Scientist: The target is an SprT-like family protein from Nitrobacteraceae: MTHLPLTPETVAAAYDYLVLTPPYSGWNLPDSEDVTFRVTKRRDVFARYIWDGGHTIEVSSASIGHTSTLIEKVGHELIHVHLRQTGMESKSSDPNVHNAAFRKLAAVVCRTHGWDLKAFY

The starting minibinder is: MSPEARHKARIYGILVKGYDITMAEVEGMDPESPRAQHFARQNKRAKRRADSFLRQLEEAARAAQ

Computed backbone of the complex, before any changes:
């Protein structure tokens, strides 16, 4: 069997689900039609948030084998979208660099969704 | 059911659950408020997405017959 068949549509669907759920539902996040979703086959990273004048969420089909993992990783990137909109996003492009604002929101997100905070990073 | 169809079915199910969650949250909000209107737009988008996945699942089921 091949890996989970991720497409930009399935990533957008995960986004559309998450923005309906707290705490994301309180963040006034952009419509999914205003976000760029990409799928890669990178094996060194699960997902990335990229800002180049627009929001891009990129996920790895080679690294993500389960629906629950897709949801958690998109949930991670939604914090970056929110921080970008509120002017609190870290200037680092390294997906492993997370400032204090990110860590505060991650704790709320993981508590609400039952995600493991250590694995979330 | 194939792994692809199983994944799409799970996505469909969570979109429906998200709709139910936000409807519970908007209960008691001013329906004309910007927040309630924002939820309505997101719910509509999620419903279109769910319909798309349902159509894909139905197509896959017919192809397997």
């Amino acid at each position: 069997m091949t890996h989970l068949p991720l497409t930009p549509e399935t990533v957008a669907a995960a986004y559309d689900y998450l923005v309906l759920t707290p705490p994301y539902s309180g963040w006034n996040l952009p419509d999914s039609e205003d976000v760029t979703f990409r799928v890669t086959k990178r094996r060194d990273v699960f997902a990335r948030y990229i800002w180049d004048g627009g929001h891009t969420i990129e996920v790895s089909s080679a690294s993500i084998g389960h629906t629950s993992t897709l949801i958690e990783k998109v949930g991670h990137e939604l914090i970056h979208v929110h921080l970008r909109q509120t002017g609190m996003e870290s200037k680092s492009s390294d997906p492993n660099v997370h400032n204090a604002a990110f860590r505060k929101l991650a704790a709320v997100v993981c508590r609400t969704h039952g995600w493991d905070l250590k694995a979330f990073y | 059911m194939s792994p692809e169809a199983r994944h799409k079915a799970r996505i469909y199910g969570i979109l429906v659950k998200g709709y139910d969650i936000t409807m519970a949250e908007v209960e008691g909000m001013d329906p004309e408020s910007p927040r309630a209107q924002h939820f309505a737009r997101q719910n509509k988008r999620a419903k279109r997405r769910a319909d798309s996945f349902l159509r894909q699942l139905e197509e896959a089921a017919r192809a397997a017959q």

All structures and changes in binding here are computed predictions, unconfirmed by measurement.

The first round makes the replacements L15I and I21Y. Binder Leu15 rests against target Asp16 and Tyr17, while Ile21 grazes target Leu20, Thr21 and Pro22. Which should bind more tightly, variant or start?

Colleague: The start, by a wide predicted margin, so it remains the incumbent. The variant has no reliable bound pose, and the two replacements' effects can't be separated.

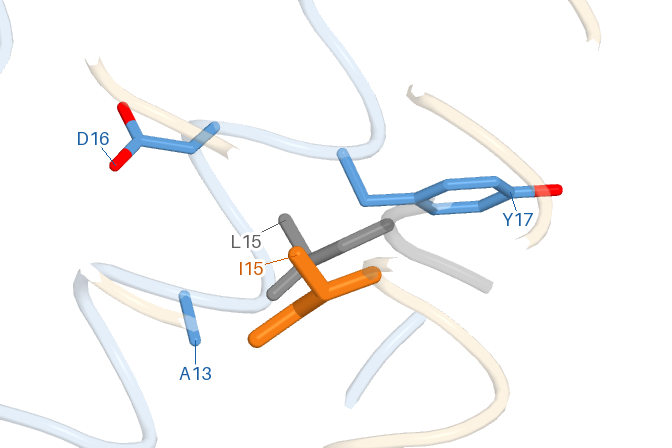
L15I near target Asp16 and Tyr17, with the old side chain gray, the new one orange and target residues blue. In every panel, a dashed line is a polar contact in that particular model; the text follows the consensus of the predictions, so the two can differ.

Scientist: Binder Glu25 only brushes target Pro22 and Ser25. Is E25F likely to strengthen binding?

Colleague: No, it is predicted to weaken it greatly, leaving no convincing placement. Such faint contacts don't explain so large a loss.

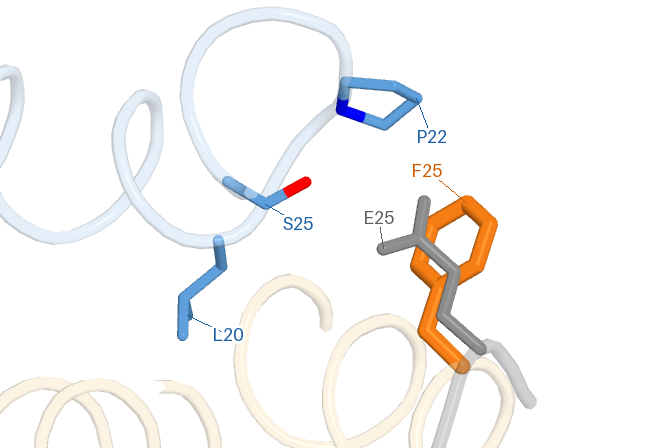
E25F overlaid on the earlier pose, near target Pro22 and Ser25.

Scientist: Binder Gln42 lies against target Val19, and binder Arg48 has no steady partner. Q42F with R48M: keep or toss?

Colleague: Toss; predicted binding is far worse, with no dependable pose. A rigid ring may fit poorly at 42, but R48M could also be responsible.

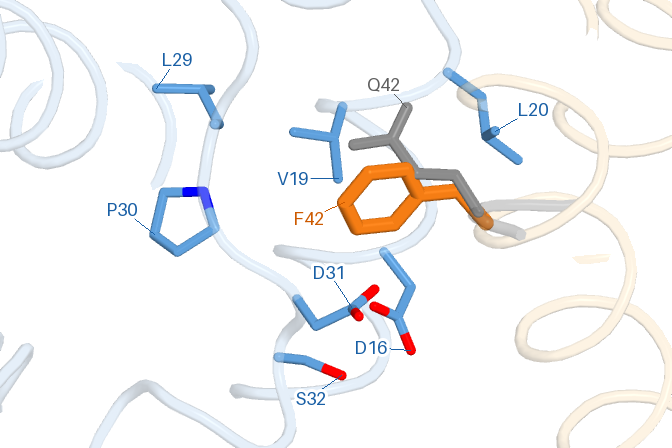
Q42F near target Val19, Pro30 and Asp31.

Scientist: Binder Ile11 skims target Ala13, Thr67 and Leu70. Binder Arg45 meets target Asp16 and forms a salt bridge with Glu33. Would I11Q with R45K bind any differently?

Colleague: Yes, much more weakly in the prediction, and its position is uncertain. Glutamine may be too polar for that patch, or lysine may not reproduce arginine's reach.

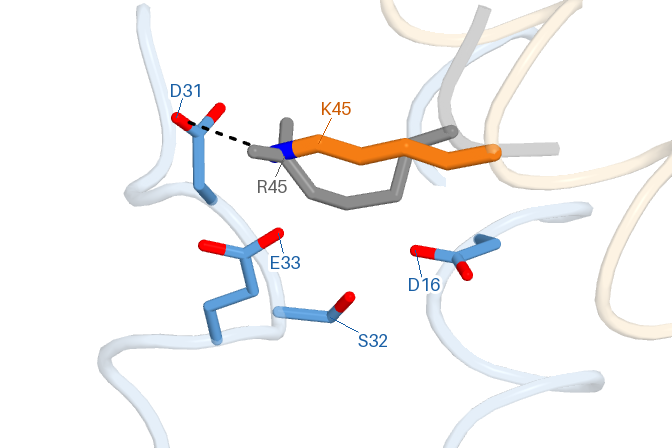
R45K near target Asp16, Asp31 and Glu33.

Scientist: Binder His7 touches target Leu4 and hydrogen-bonds to Thr67, while binder Thr22 sits against target Leu20. If built, would H7D with T22I beat the incumbent?

Colleague: Probably not; it is expected to fall far short, and no clear complex emerges. Losing histidine's ring or threonine's hydroxyl could each contribute.

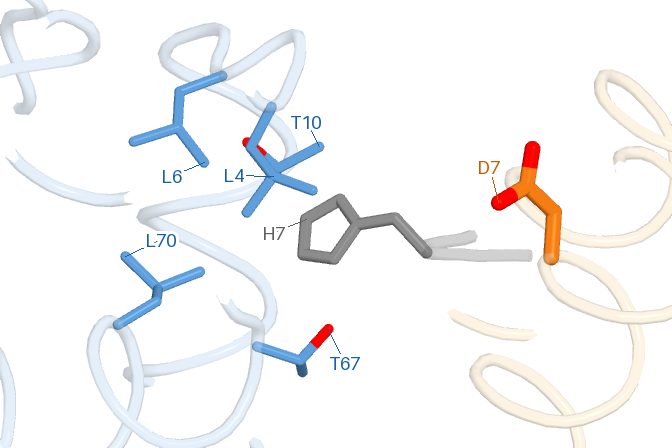
H7D overlaid on the earlier pose, near target Leu4 and Thr67.

Scientist: Ile14, on the binder's first helix, packs against target Tyr17 and Ile71. True or false: I14L weakens binding.

Colleague: False; predicted binding becomes far stronger, and this is the new incumbent. Leu14 keeps both partners, while binder His7 gains target Leu6 and binder Ile11 settles against target Thr10 and Ala13. Moving the side chain's branch away from the backbone may let the helix seat better.

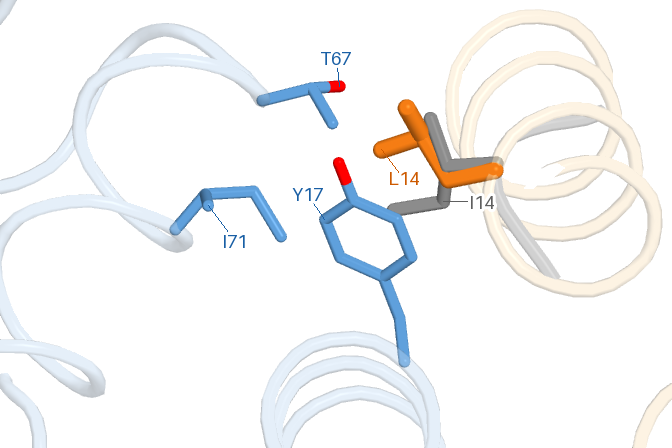
I14L near target Tyr17, Thr67 and Ile71.

Scientist: Phe53, on the binder's second helix, covers target Glu9, Thr10 and Ala13. Which binds more tightly, F53L or the incumbent?

Colleague: Neither; they are predicted to be about equal, so Phe53 stays. Leucine only grazes target Ala13, and binder Thr22 gains a hydrogen bond to target Leu20's backbone. The ring seems dispensable.

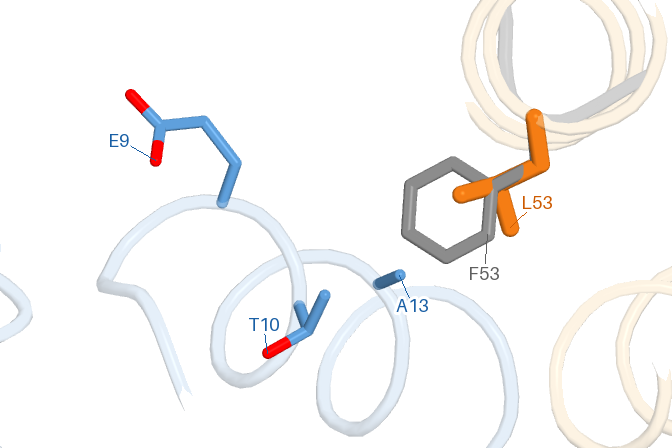
F53L near target Glu9, Thr10 and Ala13.

Scientist: Binder Gln42 contacts target Val19, and binder Asn43 brushes target Leu20. Is Q42W with N43W likely to strengthen binding?

Colleague: No, computed binding drops sharply. Trp42 spreads over target Tyr15, Val19, Pro30 and Asp31, while Trp43 still hardly reaches Leu20. The added contacts don't explain the loss, though either bulky ring may be hard to accommodate.

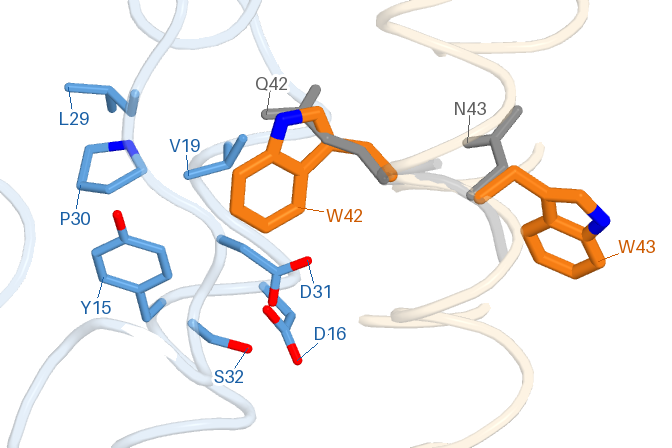
Q42W and N43W, with target Tyr15, Val19, Pro30 and Asp31.

Scientist: Binder Arg49 lies along target Ala12 and Ala13 and pairs with Asp16's charge; binder Asn43 skims target Leu20. N43A with R49Q: keep or toss?

Colleague: Toss; predicted binding worsens. Gln49 only hydrogen-bonds to Asp16, Ala43 still skims Leu20, and binder Ile11 loses target Ala13. Reduced packing may matter, but neither replacement can be singled out.

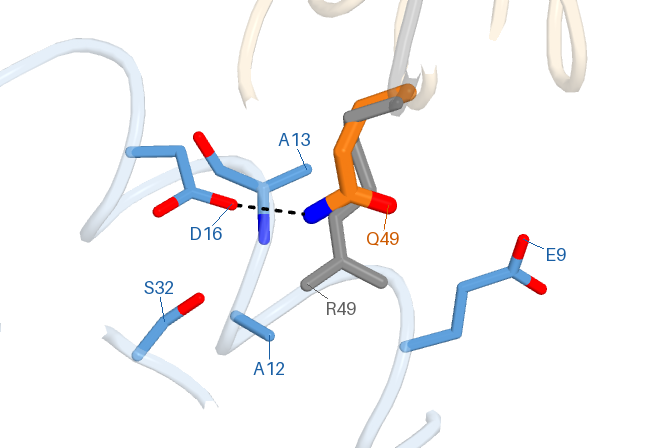
R49Q near target Ala12, Ala13 and Asp16.

Scientist: Binder Leu14 rests on target Tyr17 and Ile71. Would L14V change binding?

Colleague: Yes, it is modelled as far weaker, without a trustworthy pose. Valine is shorter and, like isoleucine, branches beside the backbone, suggesting that this site prefers leucine's shape.

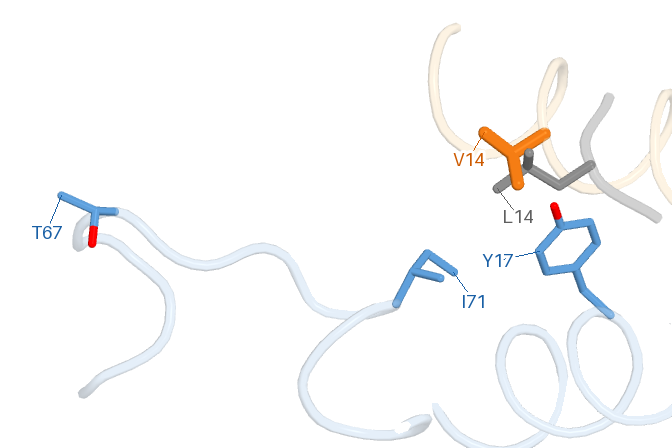
L14V near target Tyr17 and Ile71.

Scientist: Binder Leu15 meets target Asp16 and Tyr17, and binder Tyr19 grazes target Leu20. Would L15F with Y19D beat the incumbent if built?

Colleague: Probably not; predicted binding falls far short, and placement is unresolved. Phenylalanine might crowd the site, or aspartate might put an unwelcome charge near Leu20.

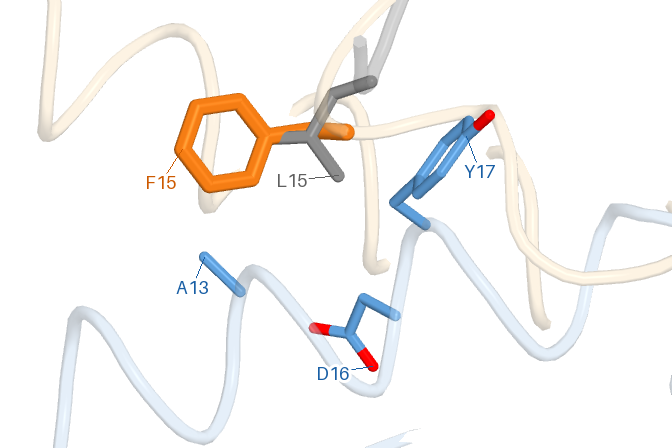
L15F overlaid on the earlier pose, near target Asp16 and Tyr17.

Scientist: Binder His38 leans on Asn28 in a target loop. True or false: H38Y weakens binding.

Colleague: False; it is predicted to bind more strongly and becomes the incumbent. Tyr38 keeps Asn28 and hydrogen-bonds to target Leu29's backbone. Target Asp31 gains a salt bridge from binder Arg41 and a hydrogen bond from Gln42. These polar links seem to outweigh packing lost at target Ala13, Val19 and Leu20.

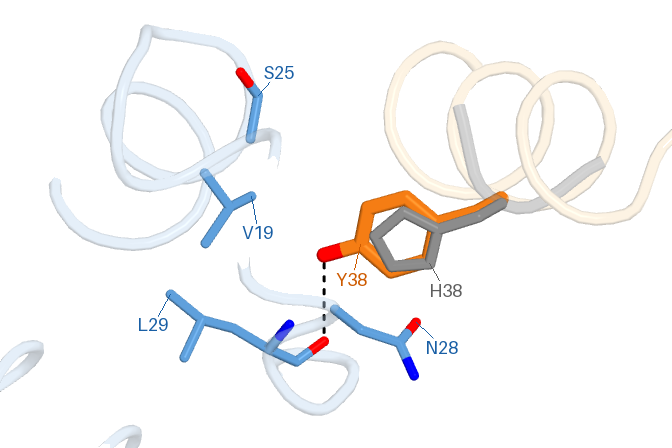
H38Y near target Asn28 and Leu29.

Scientist: Y38W replaces that tyrosine, which holds target Asn28 and Leu29. Which version binds more tightly?

Colleague: The incumbent, by prediction. Trp38 rests on target Ser25 instead, without the backbone bond, and binder Arg41 loses its packing against target Asp31. Tyrosine's hydroxyl probably reaches a spot that neither histidine nor tryptophan can.

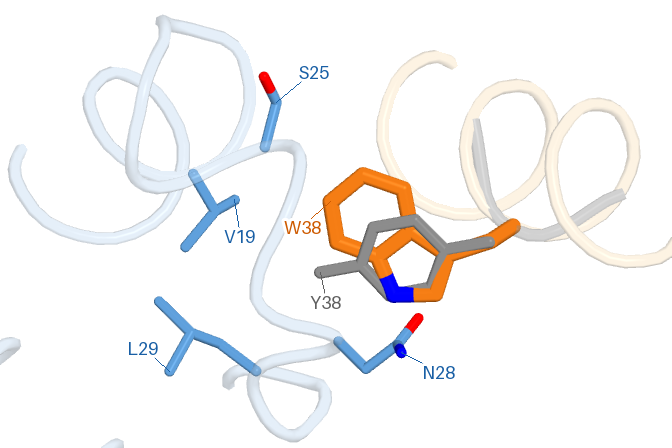
Y38W near target Ser25, Asn28 and Leu29.

Scientist: Binder Ile11 now sits against target Thr10. Is I11L likely to strengthen binding?

Colleague: Yes, predicted binding improves, and I11L is carried forward. Leu11 touches both target Thr10 and Thr67, so its shape may better span those two helices.

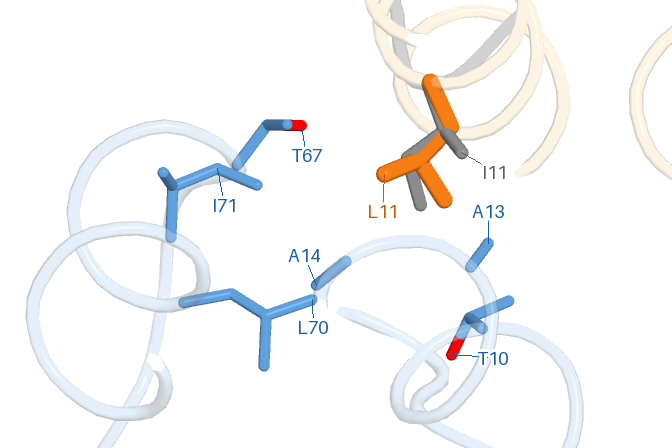
I11L near target Thr10, Ala13 and Thr67.

Scientist: Binder Lys17 brushes target Tyr17, and binder Arg49 still engages target Ala12, Ala13 and Asp16. K17I with R49H: keep or toss?

Colleague: Toss; computed binding is much worse, with no credible pose. Histidine's ring may fit badly, or isoleucine may disturb the first helix; the cause is unresolved.

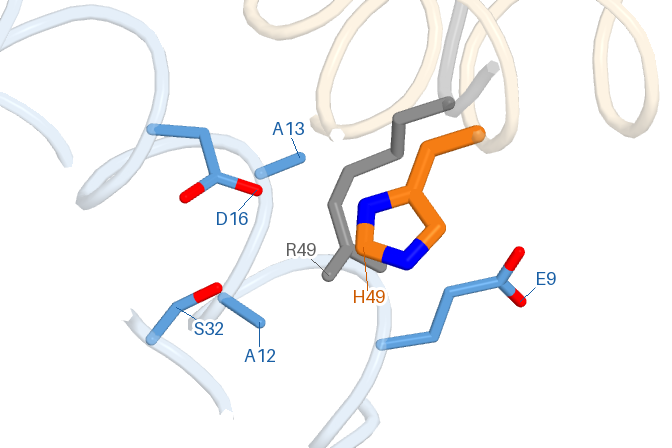
R49H overlaid on the earlier pose, near target Ala12, Ala13 and Asp16.

Scientist: Binder Gln42 now hydrogen-bonds to target Asp31. Would Q42M bind any differently?

Colleague: Essentially no, by prediction, so Gln42 stays. Met42 packs against Asp31, which loses its salt bridge with binder Arg41 and its packing with Arg45. Binder Arg49 gains a hydrogen bond to target Ser32. These shifts may cancel out.

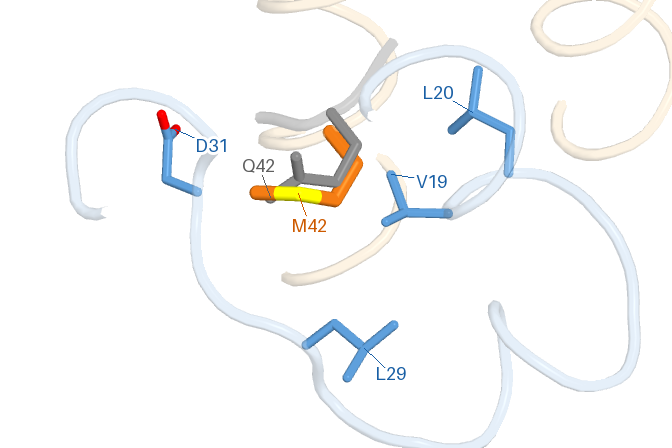
Q42M near target Val19 and Asp31.

Scientist: Binder Arg10 lies against target His66 and Thr67, and binder Phe39 against target Ser25. If built, would R10E with F39L beat the incumbent?

Colleague: Most likely; predicted binding improves, and both are kept. Glu10 touches and hydrogen-bonds to Thr67, while Leu39 hardly reaches Ser25. Binder Thr22 bonds to target Leu20's backbone, and binder Gln42 regains target Val19. A carboxylate may suit threonine's hydroxyl, but the credit belongs to the pair.

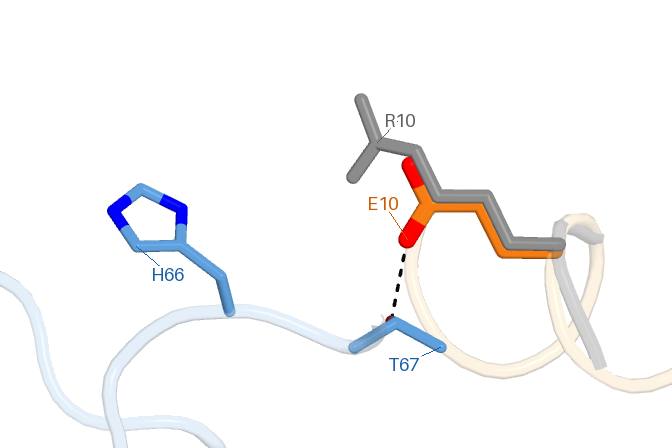
R10E near target His66 and Thr67.

Scientist: Binder Glu4 touches target Pro5. Binder His7 contacts target Leu4, Leu6 and Thr10 and hydrogen-bonds to Thr67. True or false: E4L with H7Q weakens binding.

Colleague: False; predicted binding barely shifts, and the incumbent stands. The new leucine keeps Pro5. Gln7 retains target Leu4 and Thr10, hydrogen-bonding to Thr10 and Pro5's backbone. Binder Pro3, Lys8 and Leu11 gain target Pro5, Thr10 and Ala14, respectively. This may offset histidine's lost contacts.

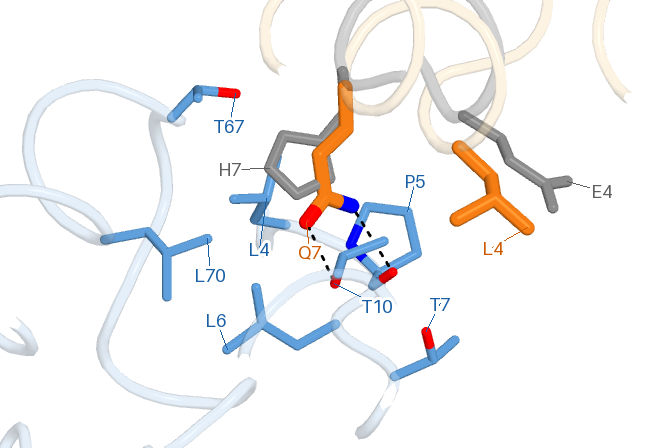
H7Q and E4L near target Leu4, Pro5, Thr10 and Thr67.

Scientist: R49N replaces the binder arginine that covers target Ala12 and Ala13 and salt-bridges Asp16. Which version binds more tightly?

Colleague: Neither; they look equivalent in the prediction, so Arg49 stays. Asn49 hydrogen-bonds to Asp16, and binder Ser52 gains a hydrogen bond to target Glu9. The salt bridge therefore seems replaceable, and lost charge alone is unlikely to explain the earlier setbacks involving 49.

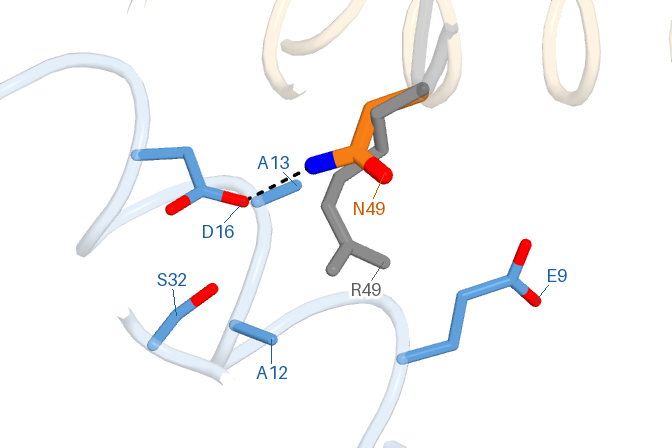
R49N near target Glu9 and Asp16.

Scientist: Which design is best overall?

Colleague: The one carrying R10E, I11L, I14L, H38Y and F39L, predicted to bind far better than the start: MSPEARHKAELYGLLVKGYDITMAEVEGMDPESPRAQYLARQNKRAKRRADSFLRQLEEAARAAQ

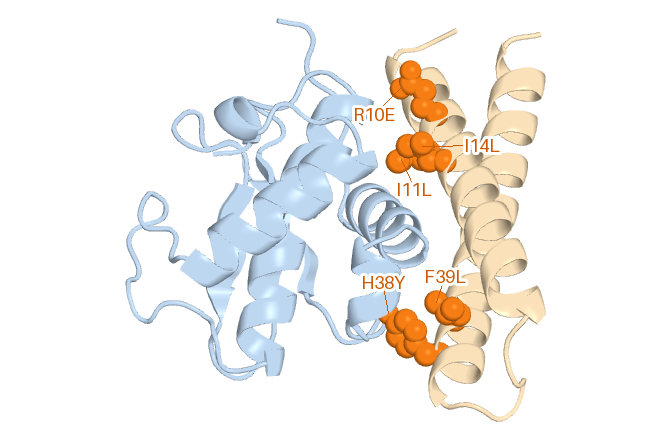
The final complex, with the target pale blue, the binder pale orange and side chains differing from the start as orange spheres.

Scientist: What does this target want from a binder?

Colleague: On the first helix, the predictions favor leucine at 14, against target Tyr17 and Ile71, and at 11, between target Thr10 and Thr67. Binder Leu15 covers target Asp16 and Tyr17, and binder Thr22 holds target Leu20. Hydrogen-bonding histidine or glutamine appears to suit 7, while Glu10 is supported only together with Leu39.

On the second helix, they favor tyrosine at 38, reaching target Leu29's backbone. Binder Arg41 and Arg45 complement the target's acidic Asp31 and Glu33. Flexible glutamine or methionine serves at 42, arginine or asparagine at 49, and phenylalanine or leucine at 53.

They disfavor valine or isoleucine at 14, tryptophan at 38 and phenylalanine at 25. Aromatic rings at 42 and replacements of Leu15 also look risky, although those occur only alongside other changes.